An arginine stands out on one helical face of a DUF4880 domain-containing protein from Pseudomonadota, its long, positively charged side chain set in a stretch rich in acidic and nonpolar residues. This protein was the target for a series of antibody Fv variants.

Target sequence: MTGSGQDNGAGEGAQNTPKDDAVWQIALDWVMRQHEQPLDADGVADLRTWLDAASAHREAYEQALQVWRLTGAKPSSAD

Starting design: VH: QVQLVQSGAEVKKPGASVKVSCKASGYTFTYAYMHWVRQAPGQGLEWMGYISPKYGKAKYNEKFRGKATMTSDTSASTAYMELSSLRSDDTAVYYCARNEELNMAMDYWGQGTTVTVSS VL: DIVMTQSPSTLSASVGDRVTITCKASQDVKKFLAWYQQKPGKAPKLLISDASKLQSGVPSRFSGSGSGTEFTLTISSLQPDDFATYFCQQAKKDPFTFGQGTKLEIK

Here is the predicted structure of the unmutated complex.
Amino acid sequence: MTGSGQDNGAGEGAQNTPKDDAVWQIALDWVMRQHEQPLDADGVADLRTWLDAASAHREAYEQALQVWRLTGAKPSSAD
Amino acid sequence: QVQLVQSGAEVKKPGASVKVSCKASGYTFTYAYMHWVRQAPGQGLEWMGYISPKYGKAKYNEKFRGKATMTSDTSASTAYMELSSLRSDDTAVYYCARNEELNMAMDYWGQGTTVTVSS
Amino acid sequence: DIVMTQSPSTLSASVGDRVTITCKASQDVKKFLAWYQQKPGKAPKLLISDASKLQSGVPSRFSGSGSGTEFTLTISSLQPDDFATYFCQQAKKDPFTFGQGTKLEIK
């Protein structure tokens, strides 16, 4: 699809969009899986593939890990 | 300053068993798997398996199933590998190594434990 | 099992040379490829993970490239400290197999 006329990019990083929520939920799911049992080689590869697909994925994953370490409980769906 | 310190060299007779230890420090022991890799004299490296210290669950290269038993003691931050029914072709240096976060590449290695099996 | 084949098995070179070691995987391992250096009597040392990610403390003259089934380790200007045996390893699927090794000898 052509990127014709991004309106101006305003506000794109400021709100909880459905896509940002989806990325956060995927990151939480990965952290929860690792809490329940160790990832095998295929699991590690799948997680790495997802992390490498976008910097936002890696950022969300690292945030979810930090929240998990500090609370020992499932991180919230919001930052 | 991750460190993996292995137990000392062993000389064994055929039919005996040996248990090699690998004490970890400088990181949280349950955050990585502990792999075991062997190197026979003048040979390359051969992955034997790993133990997950958090769950006490091991995964073996099928070639070593029944030969090697991998365990860990989380309270001592120590992994173990026991080799049973030793034969002369079990003579090798045995390394423990931990993996990187989210990667099965091994970023820190123990100094190696030489096991010599001779009659 | 994924077979890792290195070439050459032995390489002689002079200080200052550019050296390239090749590793071929029998199956697609994507970028999950590591390079190790081993000196006599010592444990292997991780140089590169993820095909090209240089480990902390490793000199920048070391680099790695490739993906899928073919990978290279390059030393841009060989130093005396680089005399060692080099191994590749796929980190994609257990058993995490190693190449047979390349012994780098300084002329």

All structures and changes in binding were computed, and none was measured at the bench. Residues are numbered sequentially along each chain, and those of the binder are marked heavy-chain or light-chain. Each candidate was built from the best design so far and compared with it.

## Candidate 1: two valines

Given heavy-chain Y55->V + L102->V, predicted binding dropped. Both substitutions shortened side chains, in CDR-H2 and CDR-H3 respectively. Neither this candidate nor the starting design could be placed reliably on the target, so contacts could not explain the loss.

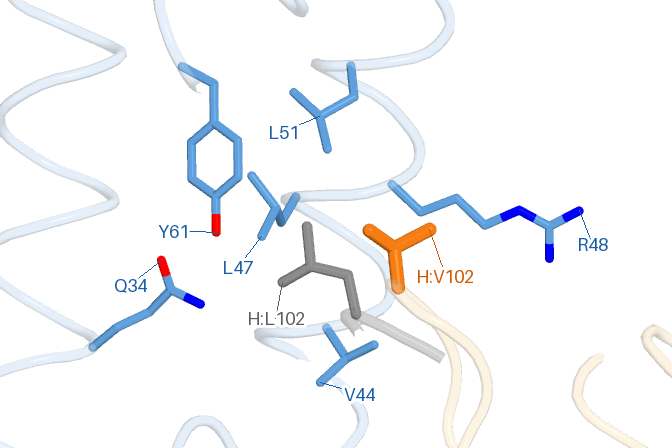
Heavy-chain L102->V, with the old side chain in gray, the new one in orange, and target residues including L47, R48 and Y61 in blue. Each close-up shows one of several predicted models, with close polar atoms joined by dashes; some don't hold up in repeat predictions, and the text doesn't count them.

## Candidate 2: light-chain position 94

The light-chain D94->I mutant looked like a step backward in the prediction. It traded a negative charge in CDR-L3 for a branched hydrocarbon. The binding orientation remained uncertain, leaving the cause open.

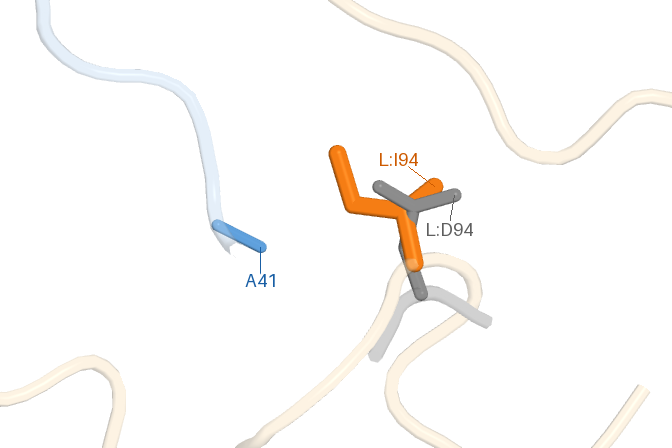
Light-chain D94->I beside target A41.

## Candidate 3: leucine and phenylalanine

When heavy-chain S52->L + E101->F was made, computed binding went down. A small polar residue in CDR-H2 and an acidic one in CDR-H3 both became larger and hydrophobic. No dependable complex emerged, and the starting design was retained.

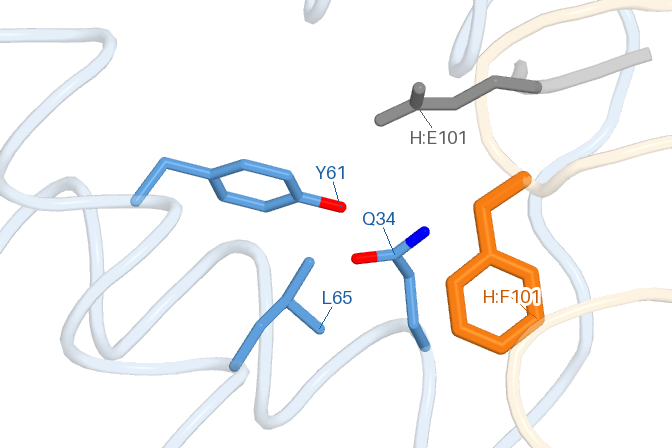
Heavy-chain E101->F near target Q34, Y61 and L65, with the old binder superimposed on the new pose.

## Candidate 4: heavy-chain position 103

For the heavy-chain N103->M variant, predicted binding improved. The binder could now be placed on the target, yet the CDR-H3 methionine made no consistent contact with it. Any benefit may have been indirect, perhaps through the shape of the loop. This became the best design so far.

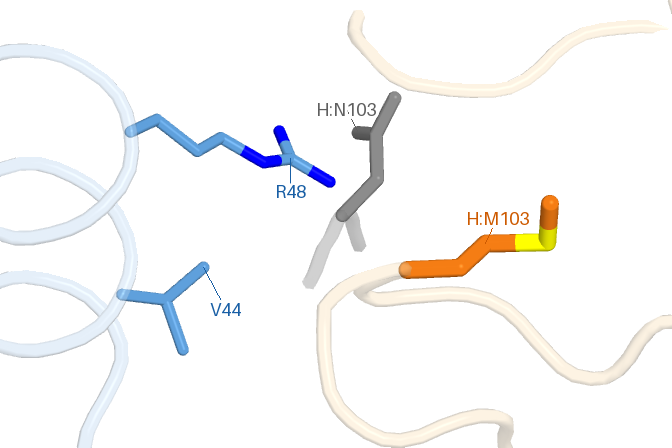
Heavy-chain N103->M with target V44 and R48.

## Candidate 5: aspartate in CDR-H1

With heavy-chain Y31->D, the modelled binder appeared to bind about as tightly. The tyrosine had rested against target R69, whereas the aspartate found no steady partner, suggesting that this packing contributed little. The substitution was not kept.

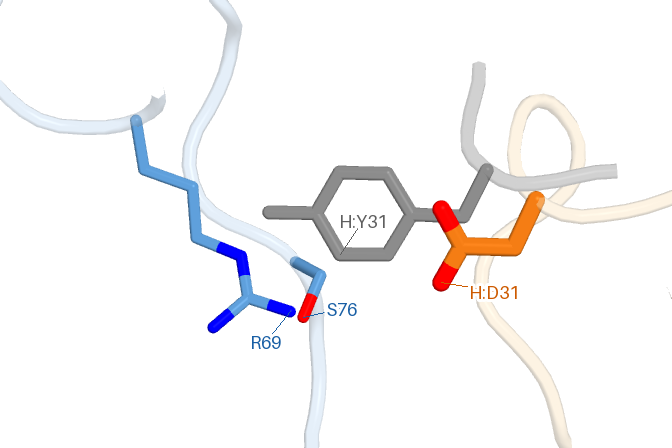
Heavy-chain Y31->D with target R69 and S76.

## Candidate 6: arginine and tryptophan

Predicted binding fell with heavy-chain K57->R + M104->W. The CDR-H2 lysine had grazed target E36, and the CDR-H3 methionine had lain against target A41 and V44. Afterwards the binder's placement was uncertain. A rigid indole may have fitted that small nonpolar patch poorly, although the two substitutions were not separated.

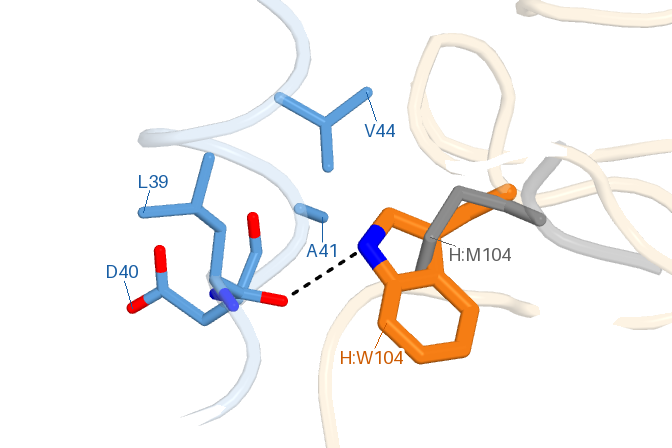
Heavy-chain M104->W near target L39, D40, A41 and V44.

## Candidate 7: isoleucine and glutamine

The heavy-chain Y50->I + M104->Q mutant looked like a large step backward in the calculation. The CDR-H2 tyrosine had contacted target P38, and the methionine target A41 and V44, but the variant gave no trustworthy complex. Losing a ring against proline, bringing a polar amide to a nonpolar patch, or both could have been responsible.

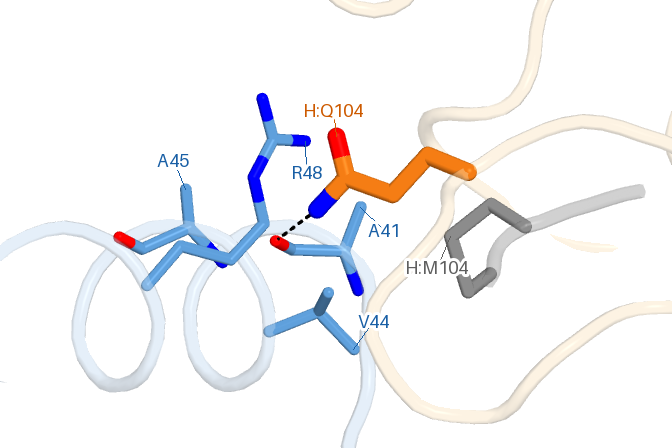
Heavy-chain M104->Q near target A41, V44, A45 and R48.

## Candidate 8: threonine and tryptophan

When heavy-chain Y55->T + L102->W was introduced, predicted binding went down sharply, and the orientation became unreliable. The tyrosine had leaned on target H35 and E36 and hydrogen-bonded to their backbone, a reach that threonine probably lacked. The leucine had nestled against target L47 and Y61, with its own backbone hydrogen-bonded to target R48. Either site could have suffered.

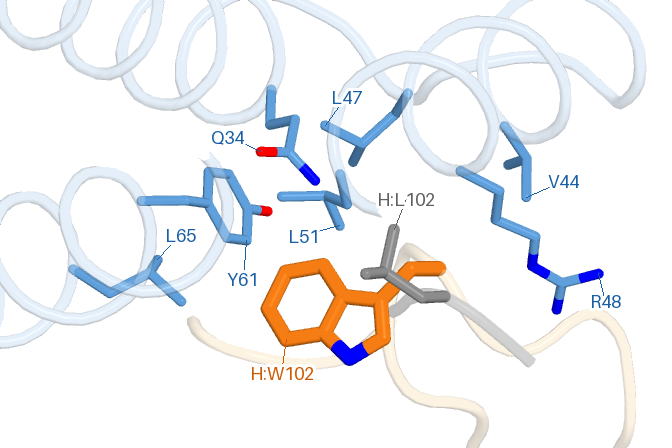
Heavy-chain L102->W among target residues including V44, L47, R48 and Y61.

## Candidate 9: heavy-chain position 102

For heavy-chain L102->W alone, computed binding deteriorated greatly, again without a credible placement. This substitution was thus sufficient for a large loss. The surface around target L47 and Y61, which had accommodated leucine, probably could not accept tryptophan without disturbing the backbone bond to target R48.

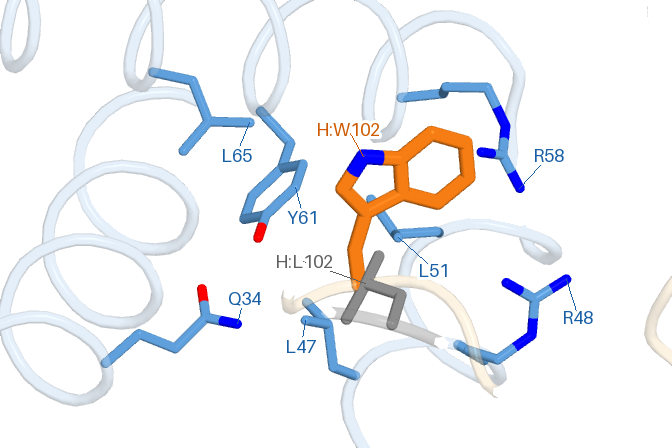
Heavy-chain L102->W with target residues including L47, R48, L51 and Y61.

## Candidate 10: aspartate and proline

With heavy-chain Y31->D + M104->P, the binder was predicted to bind about as tightly. The aspartate replaced tyrosine's packing on target R69 with a salt bridge, while the proline gave up methionine's hold on target A41 and V44 and only brushed R48. The binder also shifted, bringing light-chain K53 near the similarly positive target R48. Gains and losses may have cancelled, and neither substitution was kept.

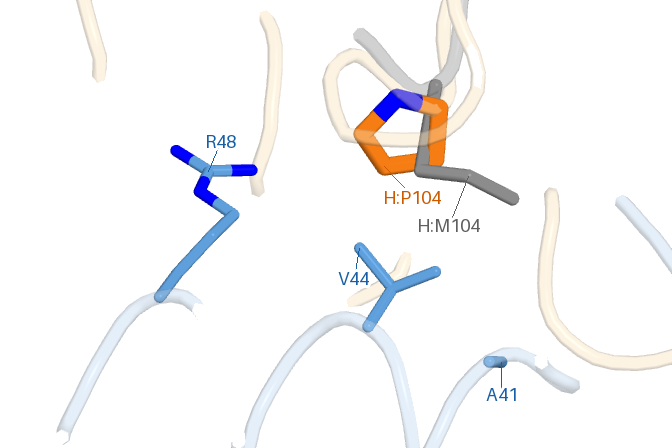
Heavy-chain M104->P near target A41, V44 and R48.

## Candidate 11: valine in CDR-H1

Given heavy-chain Y31->V, predicted binding stayed roughly level. The shorter valine lost tyrosine's contact with target R69 and formed no lasting replacement, further evidence that the contact was dispensable. The best design so far was unchanged.

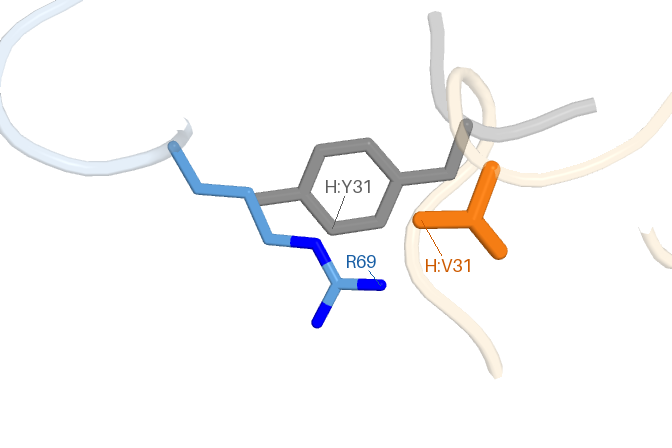
Heavy-chain Y31->V with target R69.

## Candidate 12: heavy-chain position 33

The heavy-chain Y33->L mutant looked essentially neutral in the prediction. Leucine in this CDR-H1 position sat against target P38 as tyrosine had, so nonpolar surface seemed sufficient in this arrangement. The tyrosine was retained.

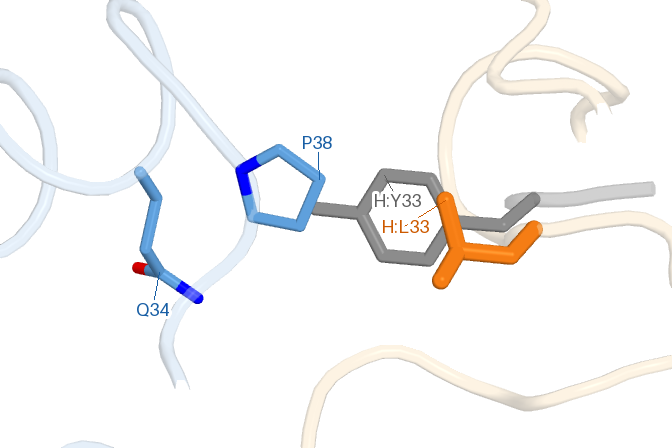
Heavy-chain Y33->L beside target Q34 and P38.

## Candidate 13: alanine and valine

When heavy-chain S52->A + light-chain A91->V was made, computed binding went up. In CDR-H2, serine had lacked a stable contact, whereas alanine lightly touched target P38. In CDR-L3, valine skimmed target A41 just as alanine had. A better nonpolar fit was plausible, but such faint contacts could not assign the credit. Both substitutions were carried forward.

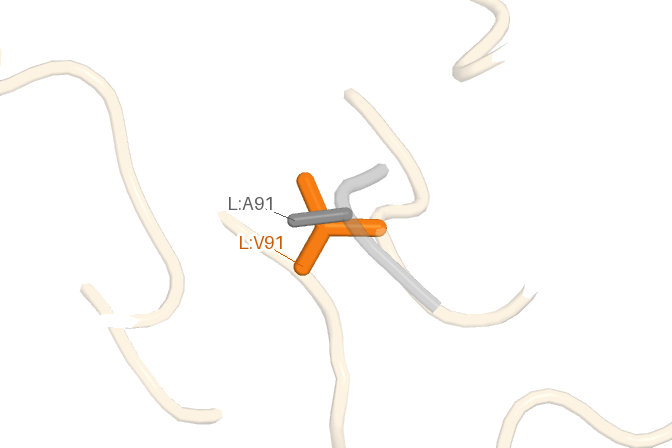
Light-chain A91->V, with no target residue near enough to be drawn.

## Candidate 14: two aromatic positions

For the heavy-chain Y33->I + light-chain F32->L variant, predicted binding deteriorated severely, and no reliable complex remained. The tyrosine had covered target P38, and the CDR-L1 phenylalanine target A41 and A45. The earlier tolerance of leucine at heavy-chain position 33 cast suspicion on the loss of phenylalanine, but isoleucine branches closer to the backbone and could also have fitted poorly.

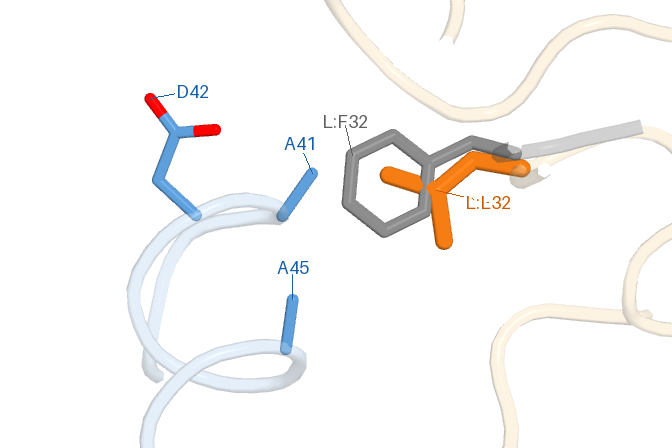
Light-chain F32->L near target A41, D42 and A45.

## Candidate 15: position 31 revisited

With heavy-chain Y31->D in the updated background, the modelled binder appeared to bind about as tightly. Tyrosine's packing and hydrogen bond with target R69 gave way to a salt bridge. Pairing charges brought no evident advantage, possibly because water competed for them, and the substitution was set aside.

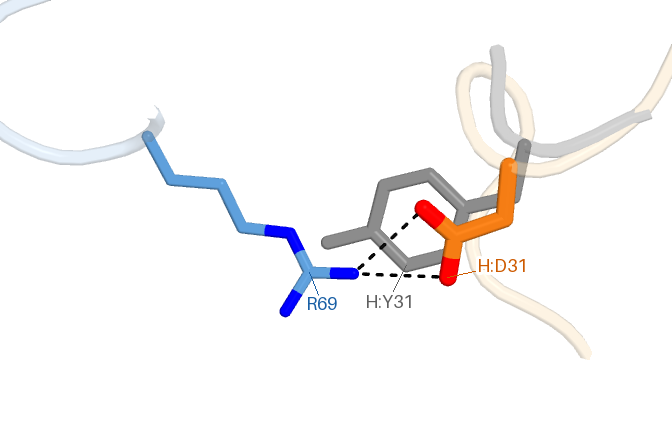
Heavy-chain Y31->D beside target R69.

## Candidate 16: phenylalanine and tryptophan

Predicted binding dropped steeply with heavy-chain Y55->F + L102->W, leaving the placement unresolved. The tyrosine had lain along target Q34 to P38, hydrogen-bonding to the backbone of Q34 and Q37, and the leucine had met target L47, R48 and Y61. Phenylalanine lacks tyrosine's hydroxyl, but the cost of that could not be judged, because the tryptophan alone had already caused a large loss.

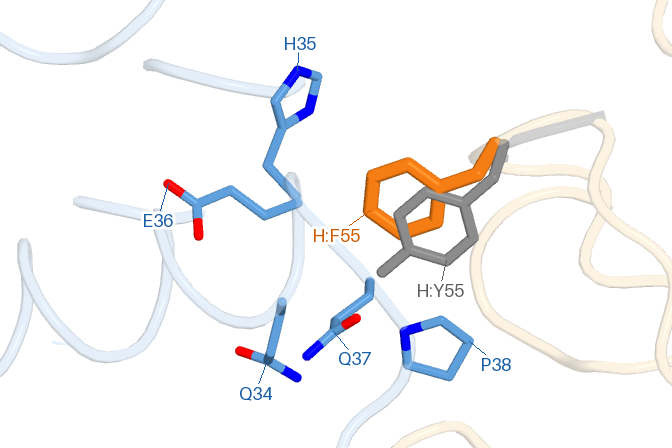
Heavy-chain Y55->F beside target Q34 to P38, with the variant superimposed on the earlier design's pose.

## Candidate 17: asparagine and leucine

The heavy-chain M103->N + light-chain F96->L mutant looked like a large improvement in the prediction. Neither old side chain had engaged the target steadily. The restored asparagine grazed target V44 and R48, and the CDR-L3 leucine just reached target A41.

The binder also shifted. Heavy-chain Y33 gained packing and a backbone hydrogen bond at target L39, and heavy-chain A52 settled against target P38. Meanwhile heavy-chain Y31 released target R69, and heavy-chain Y55 left target H35. The gain may have come from this reseating on the target loop. Since methionine had earlier outperformed asparagine, the leucine was a plausible driver, but it was never tested alone. Both substitutions were kept.

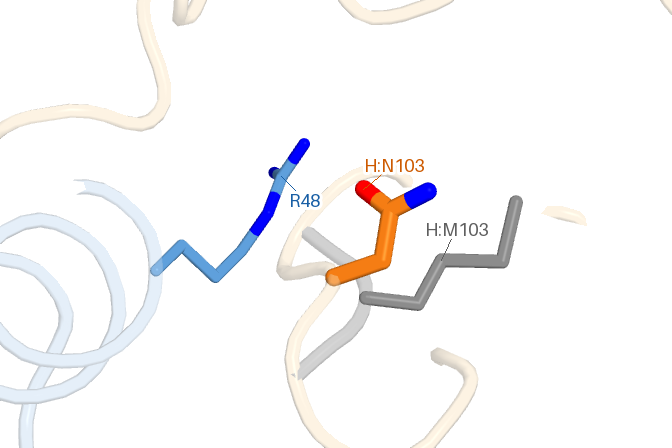
Heavy-chain M103->N beside target R48.

## Candidate 18: histidine in CDR-L1

When light-chain K31->H was made, computed binding stayed about the same. The lysine had formed a salt bridge with target D52 while lying near the positive target R48, and histidine touched each only lightly. Heavy-chain Y33 also lost its packing against target L39. Relief of repulsion may have offset the lost attractions, and the lysine was retained.

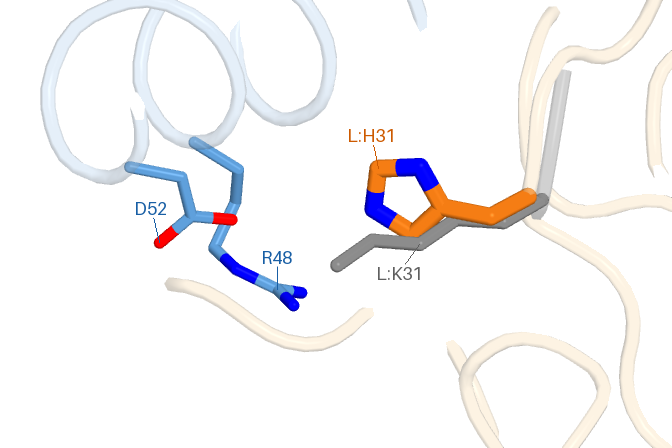
Light-chain K31->H near target R48 and D52.

## The resulting design

Candidate 17 was the best overall, with predicted binding far better than that of the starting design. It differed from the start by heavy-chain S52->A + light-chain A91->V + light-chain F96->L, and its interface was modelled with moderate confidence.

Final design: VH: QVQLVQSGAEVKKPGASVKVSCKASGYTFTYAYMHWVRQAPGQGLEWMGYIAPKYGKAKYNEKFRGKATMTSDTSASTAYMELSSLRSDDTAVYYCARNEELNMAMDYWGQGTTVTVSS VL: DIVMTQSPSTLSASVGDRVTITCKASQDVKKFLAWYQQKPGKAPKLLISDASKLQSGVPSRFSGSGSGTEFTLTISSLQPDDFATYFCQQVKKDPLTFGQGTKLEIK

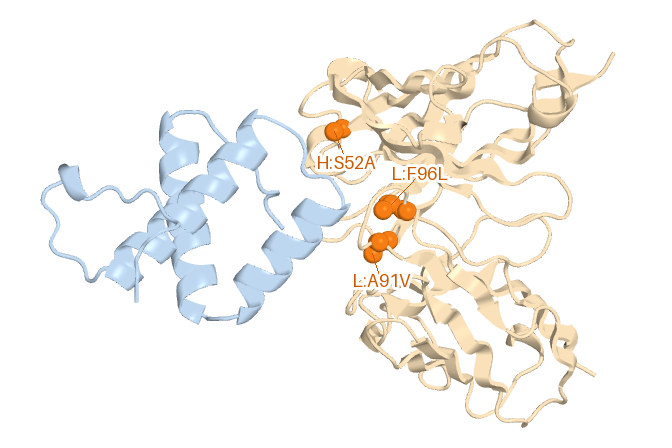
The final complex, with the target in pale blue, the binder in pale orange, and side chains differing from the start as orange spheres.

## What the predictions favored

At the target loop around P38, the predictions favored a design with a small heavy-chain A52 alongside heavy-chain Y33, Y55 and K57. All four met the proline, and the tyrosines also hydrogen-bonded to the target backbone. On the adjoining helix, flexible, nonpolar heavy-chain M104 covered target A41 and V44, while aromatic light-chain F32 lay against target A45 and R48. Aliphatic light-chain V91 and L96 accompanied the gains, although neither was isolated.

Polar contacts completed the modelled site. Target R48 was held by the backbone of heavy-chain L102 and a salt bridge from light-chain D50. The target's acidic D40, D42 and D52 paired with heavy-chain K59, light-chain K92 and light-chain K31, respectively. Of these charged binder residues, only the last was varied, and it tolerated histidine.

The clearest thing to avoid was tryptophan at heavy-chain position 102. Paired substitutions also counselled caution about replacing heavy-chain Y50, heavy-chain Y55 or light-chain F32, and about tryptophan or glutamine at heavy-chain position 104. Altering the contact with target R69 made little difference. The predictions instead favored a close, uncrowded fit from target P38 to R48.